Student: A lone cysteine sits in a loop at this site, beside helices bearing methionines and acidic residues. The target is a thioredoxin-like [2Fe-2S] ferredoxin from Eubacterium: MDHLQIEVCVCSACILKGAMDIIDSIESLGEVQDITGLQCSIEIKPVSCLGLPGHGKNSPIVRIGDNIIECATMETVMAHIMALA

The starting design is a 92-residue minibinder: GRLRPLFRFLRRMFRRANARRNPETFRRFWLGIVEIVLRAIERELESADPESRRLLRALRPLLQFFRRALRSGNRDDPEFYRERILEALDRA

Tutor: Every structure and outcome here is a computer prediction, with nothing measured. Edits always refer to the binder, and each variant is compared with the reference, the best design so far. Initially that is the starting design, which has no reliable placement on the target.

Student: How do L6A, I36K and A40E rate together: helpful, harmful or neutral?

Tutor: They are predicted to hurt. Helix 1 loses most of a leucine, and helix 2 trades two nonpolar residues for charged ones. Neither design settles convincingly on the target, so contacts cannot explain the drop.

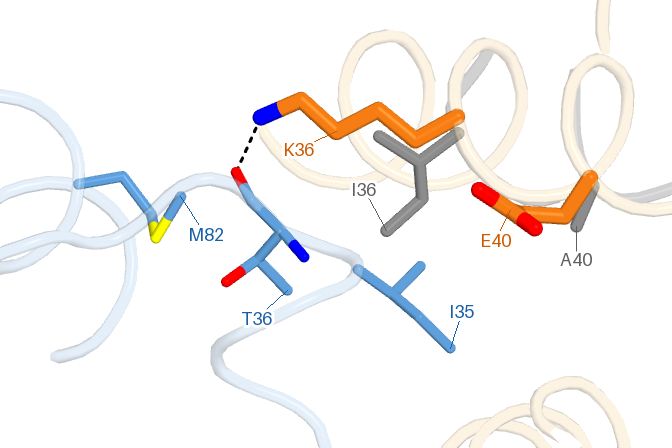
I36K and A40E near target I35, T36 and M82, with the old binder laid onto the new pose, old side chains gray, new ones orange and target residues blue. Only one of the repeated predictions is pictured each time, with dashes for its possible hydrogen bonds; a bond that most other predictions lack is treated as absent in the text.

Student: Would you expect P5R with F26Y to destabilise the complex?

Tutor: No, predicted stability stays about the same. In helix 1, the new R5 forms a salt bridge with target D34 and a hydrogen bond to the backbone of target E31. Y26, in helix 2, finds no lasting partner. These contacts bring no overall gain, so the reference stands.

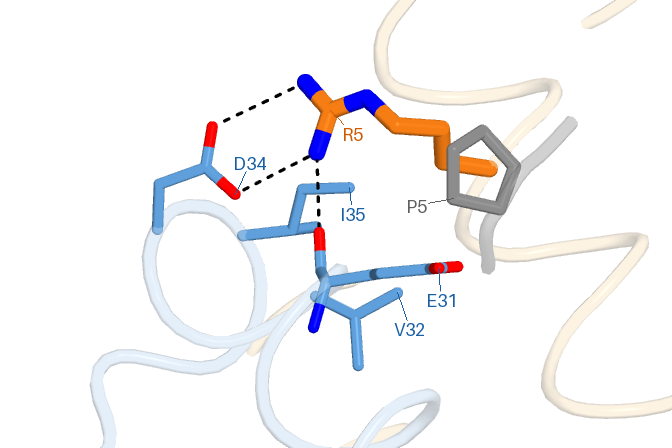
P5R beside target E31, V32, D34 and I35.

Student: How do A40Y and E44I alter the interaction?

Tutor: They leave the predicted interaction essentially unaltered. Both add hydrophobic surface to helix 2, but the binder's position remains uncertain, and neither edit is kept.

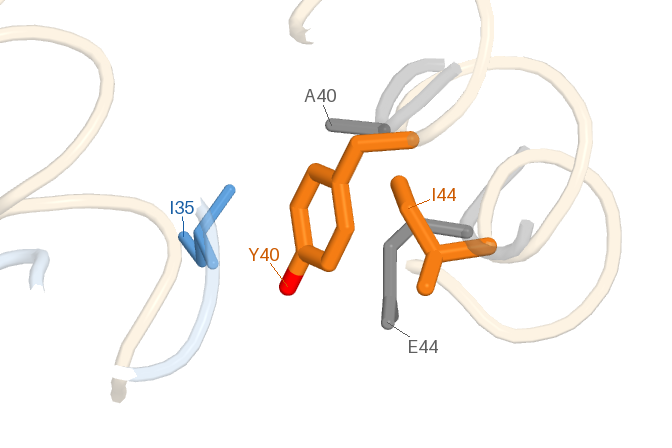
A40Y and E44I near target I35, with the old binder laid onto the new pose.

Student: Do F29R, I36V and R39K help or hurt?

Tutor: They hurt predicted binding. In helix 2, an aromatic ring gives way to a charge, alongside two conservative swaps. With no dependable pose before or after, the cause is unclear.

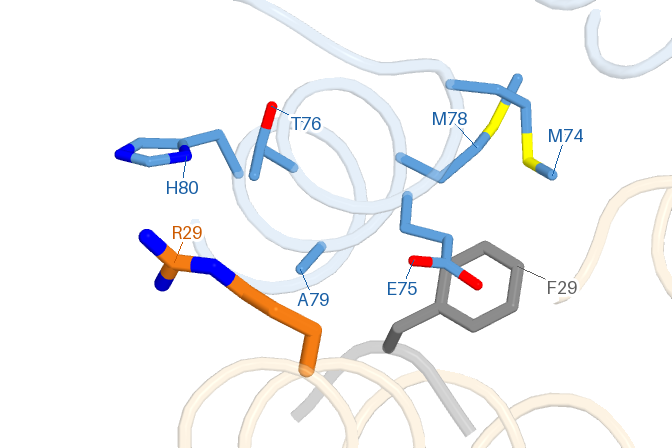
F29R near target M74, E75, M78 and A79.

Student: Should R12T, F29L and P78A destabilise the complex?

Tutor: No, the complex is likely stabilised, and this variant becomes the reference. A defined interface appears: T12 in helix 1 rests against target S28, while L29 in helix 2 meets target E75 and M78. Leucine's nonpolar side chain suits methionine and the carbon stem of glutamate. A78, in binder helix 4, has no consistent target contact. Smaller residues at 12 and 29 may let the helices approach, but this variant cannot apportion the credit.

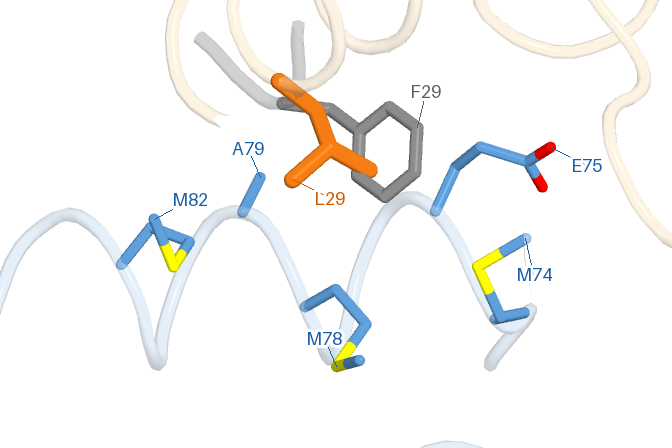
F29L beside target M74, E75, M78, A79 and M82.

Student: What happens to the interaction with R8K, F9L and R43I?

Tutor: It is greatly diminished in the prediction. In the reference, R8 forms a salt bridge with target E31, F9 lies across target S28, L29 and V32, and R43 in helix 2 hydrogen-bonds to the backbone of target I35. The variant has no trustworthy pose. Lysine has less reach, leucine covers less surface, and isoleucine's side chain cannot donate a hydrogen bond, so any of them could contribute.

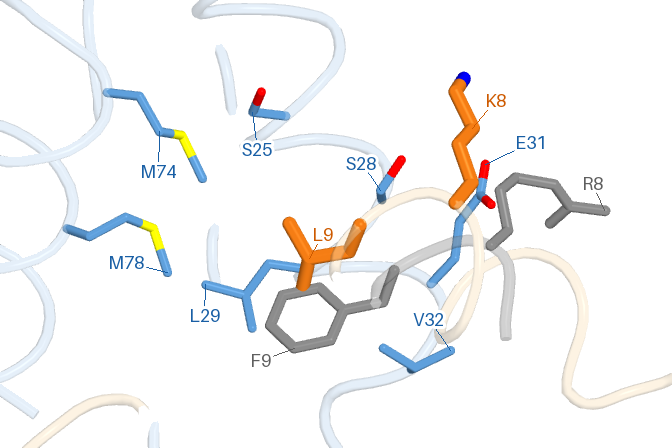
F9L and R8K near target S28, L29, E31 and V32.

Student: How would you rate L6Y with A17S?

Tutor: The pair hurts predicted binding badly. L6 normally sits against target I35, and A17, in the loop after helix 1, just brushes target M74 and E75. After the edits, the placement becomes unreliable. Tyrosine may be too bulky beside that isoleucine, though the serine could also matter.

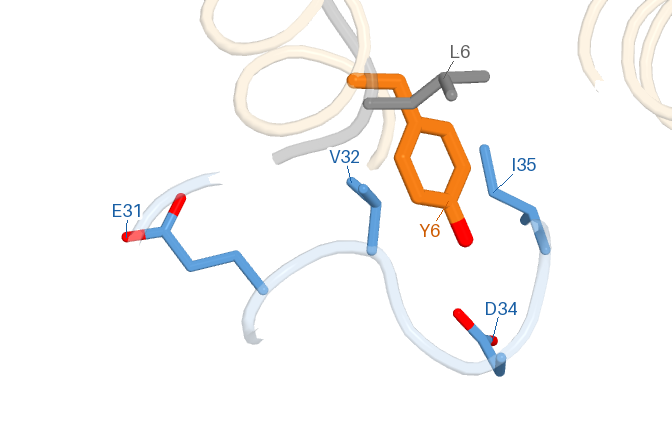
L6Y near target E31, V32, D34 and I35.

Student: Would A17N and A40F make the complex less stable?

Tutor: Yes, it is likely much less stable. A40 lies against target I35 in the reference, and A17 grazes target M74 and E75. Both grow, and the model no longer places the binder with confidence. Crowding is plausible, since an alanine in contact with the target may leave little room for a ring.

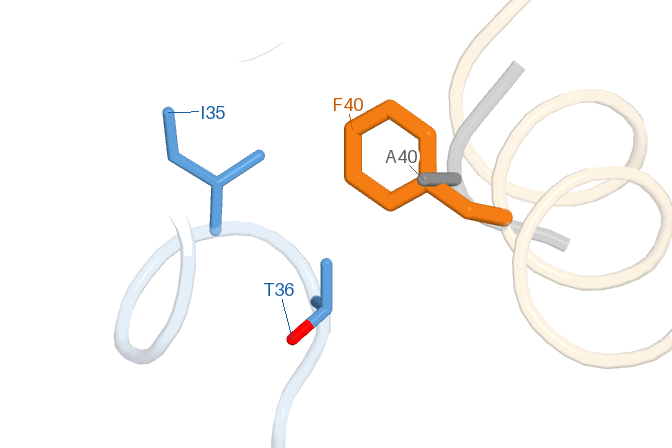
A40F near target I35 and T36.

Student: How is the interaction affected by P5E, F26G and E44D?

Tutor: It is predicted to weaken sharply, and the pose becomes uncertain. P5 touches target E31 in the reference, so a glutamate there could be repelled. F26 and E44 only skim target E75 and I35, respectively, but glycine and aspartate could also loosen helix 2. These effects cannot be separated.

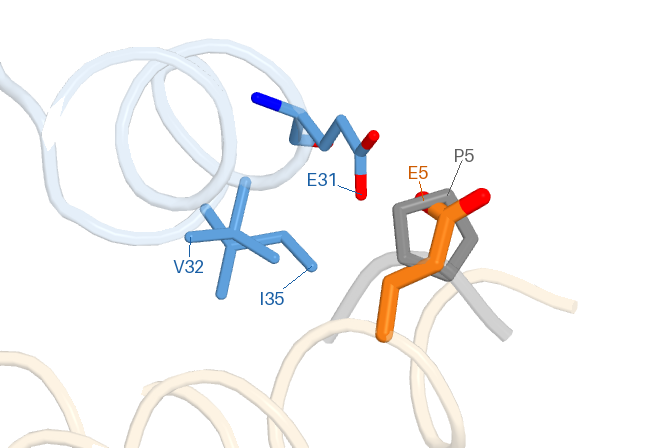
P5E near target E31, V32 and I35.

Student: Are R2L, R16Y and A17N helpful, harmful or neutral?

Tutor: Very harmful, by the prediction. R16, in helix 1, lies against target D21, forms salt bridges with target D21 and D24, and hydrogen-bonds to target S25. R2, near the binder's tip, only grazes target I35, as A17 does target M74 and E75. No dependable pose survives. A rigid tyrosine may fit poorly at 16, but it is not tested alone.

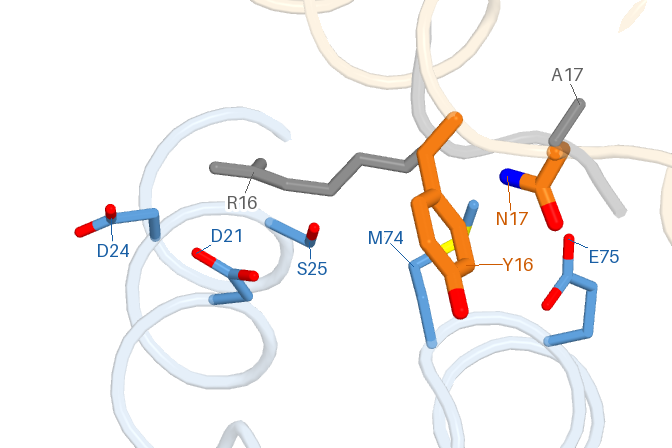
R16Y and A17N near target D21, D24, S25, M74 and E75, with the variant laid onto the earlier design's pose.

Student: Do you expect M13Y and I36S to destabilise the complex?

Tutor: Yes, it is likely severely destabilised, with no clear placement. In the reference, M13 nestles against target M74 and M78, while I36 meets target T36 and L38. A flexible methionine can mould itself to other methionines more readily than tyrosine can, and serine gives up most of isoleucine's nonpolar surface. Either could be costly.

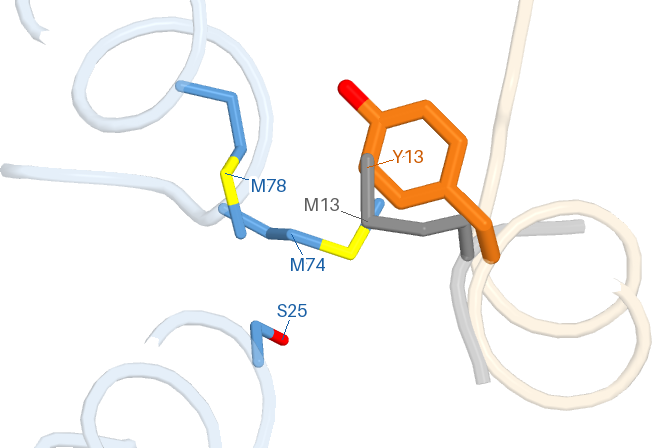
M13Y near target S25, M74 and M78.

Student: What does L6Q do to the interaction?

Tutor: It greatly diminishes predicted binding. The contact between L6 and target I35 gives way to an uncertain pose. Glutamine is similar in size but polar, which suggests that this spot needs a hydrophobic partner. The earlier variants carrying alanine or tyrosine here also fare worse, consistent with a need for leucine's shape too.

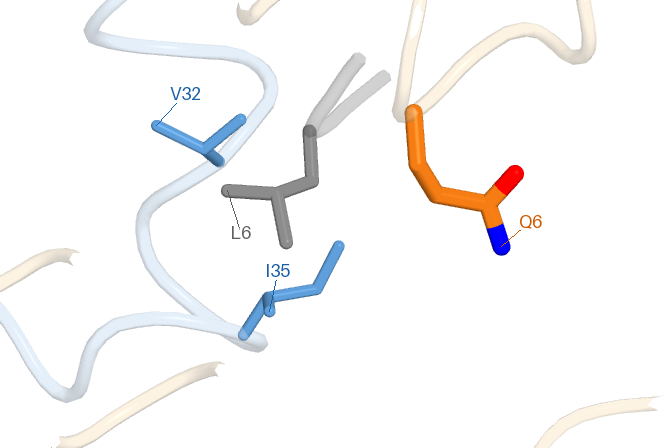
L6Q near target V32 and I35, with the variant laid onto the earlier design's pose.

Student: What is your rating for R16Q?

Tutor: It helps predicted binding greatly and becomes the reference. The salt bridges to target D21 and D24 disappear. Q16 still touches target D21 and hydrogen-bonds to target S25, and it adds a hydrogen bond to the D21 backbone and a contact with target M74. Binder T12 also reaches target D24. A compact amide probably fits here better than arginine or tyrosine, and exposed salt bridges often contribute little because water competes for the charges.

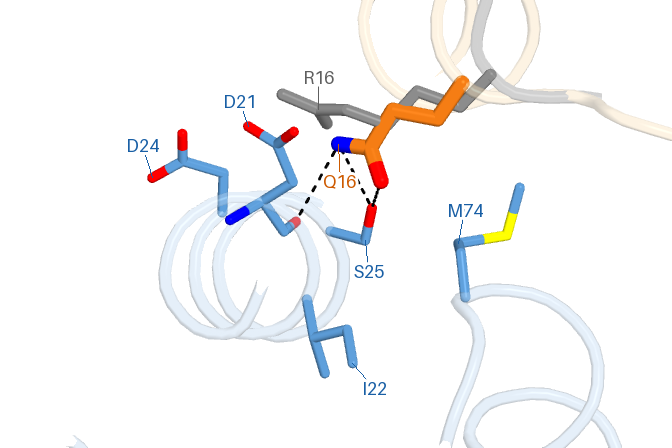
R16Q among target D21, I22, D24, S25 and M74.

Student: Would L29F destabilise the complex?

Tutor: Yes, it is likely strongly destabilised. Like leucine, F29 touches target E75 and M78, and it extends to target M82. Binder I33 also reaches that methionine, and binder W30 gains a hydrogen bond to target E75. These added contacts do not explain the loss; perhaps the ring forces a poorer overall fit. Since this reverses one earlier edit alone, it shows that the predictions prefer leucine here.

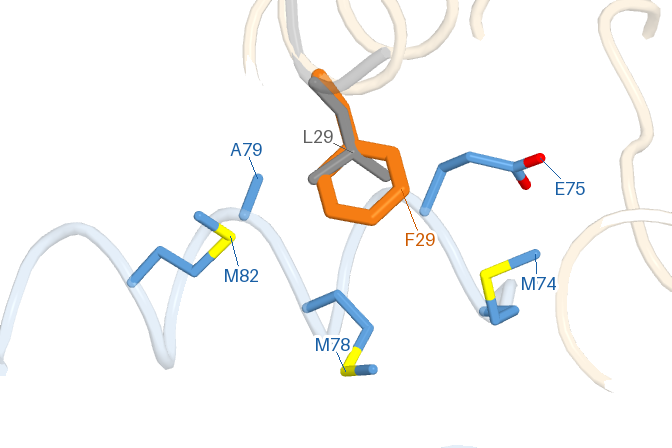
L29F beside target E75, M78 and M82.

Student: How does I33A change the interaction?

Tutor: The predicted interaction is much diminished, and the placement turns unreliable. I33, in helix 2, has no persistent target contact in the reference, so direct contacts offer no explanation. Its bulk may support the binder's fold or neighbouring interface residues.

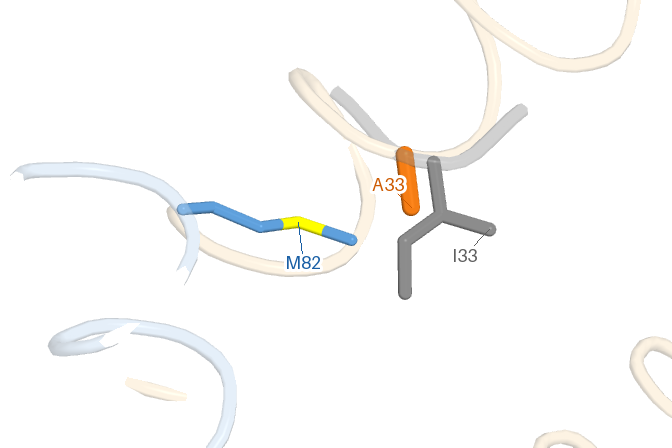
I33A near target M82.

Student: Do N22H and I36L help, hurt or make no difference?

Tutor: They are predicted to help, and both enter the reference. In the loop before helix 2, N22 only brushes target T73 and T76, whereas H22 rests against T76, perhaps because its ring offers a broader surface. L36 keeps isoleucine's contact with target T36 and stays hydrophobic, unlike the lysine and serine tried there. Neither edit is tested alone, so the gain belongs to the pair.

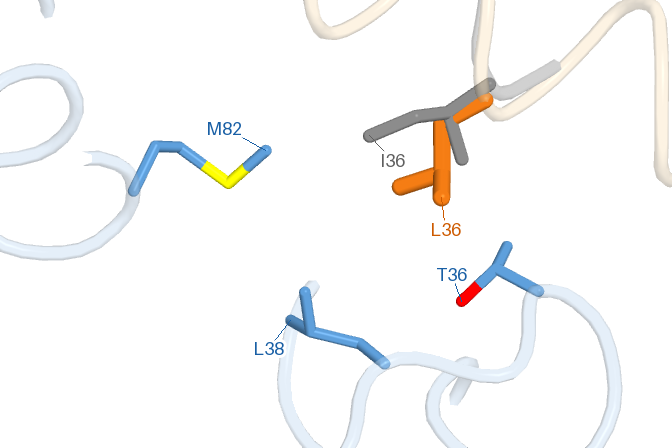
I36L near target T36, L38 and M82.

Student: Would you expect P5R with A17G to destabilise the complex?

Tutor: Yes, it is likely destabilised by a wide margin. R5 keeps proline's contact with target E31, hydrogen-bonds to its backbone and forms a salt bridge with target D34. G17, like alanine, skims target M74 and E75. Binder R2 gains contact with target I35, but binder L3, T12 and L36 lose theirs with target I35, D24 and T36, respectively. That suggests a shifted fit. P5R also appears in an earlier neutral variant, on a different reference, so the blame remains uncertain.

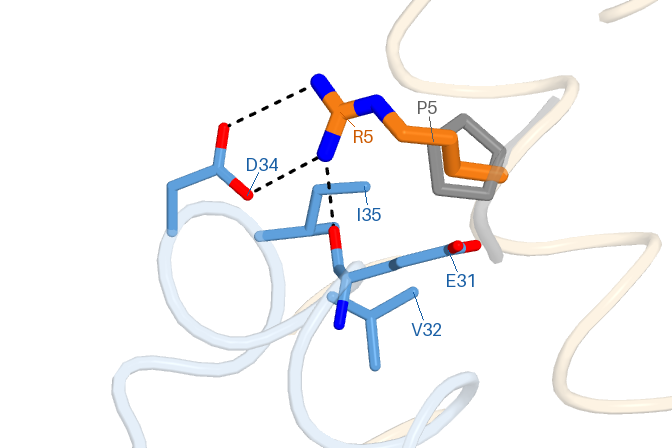
P5R beside target E31, V32, D34 and I35.

Student: Which design comes out best overall?

Tutor: The one carrying R12T, R16Q, N22H, F29L, I36L and P78A. Its interface is modelled with confidence, and its predicted binding is far better than the start's: GRLRPLFRFLRTMFRQANARRHPETFRRLWLGIVELVLRAIERELESADPESRRLLRALRPLLQFFRRALRSGNRDDAEFYRERILEALDRA

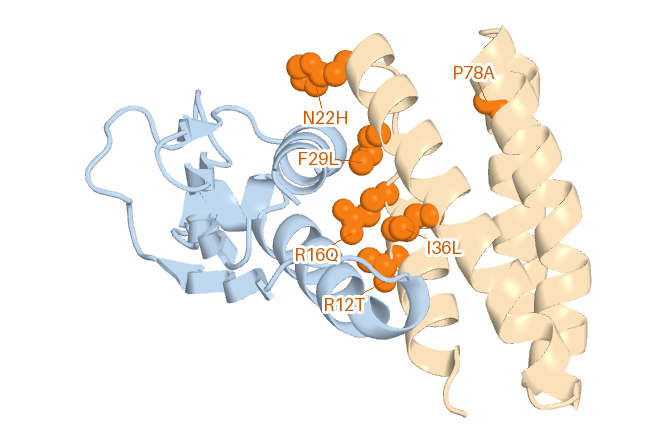
The whole final complex, with the target pale blue, the binder pale orange and side chains that differ from the start as orange spheres.

Student: So what does this target want from a binder?

Tutor: The predictions favor well-fitted nonpolar side chains on helices 1 and 2. Binder L3, L6 and A40 gather around target I35, with L36 and A40 against target T36. Binder F9 covers target S28, L29 and V32, while binder M13 and L29 meet the target's methionines. Single edits support leucine at 6 and 29, and keeping I33 despite its lack of steady contact.

Near target D21, D24 and S25, they favor compact, neutral polar residues: Q16 most clearly, with T12 alongside. Binder R8 pairs with target E31, while binder R21 and R43 hydrogen-bond to the target's backbone, at C71 and at I35 and T36, respectively. Binder H22 rests on target T76, and binder N18, T25 and F26 surround target E75.

They disfavor glutamine at 6, phenylalanine at 29 and alanine at 33. With less certainty, since those edits come in groups, they also disfavor rings at 13 or 40, polar residues at 36 and replacing A17. Extra salt bridges or contacts alone do not ensure better predicted binding; the side chain's fit appears to matter more.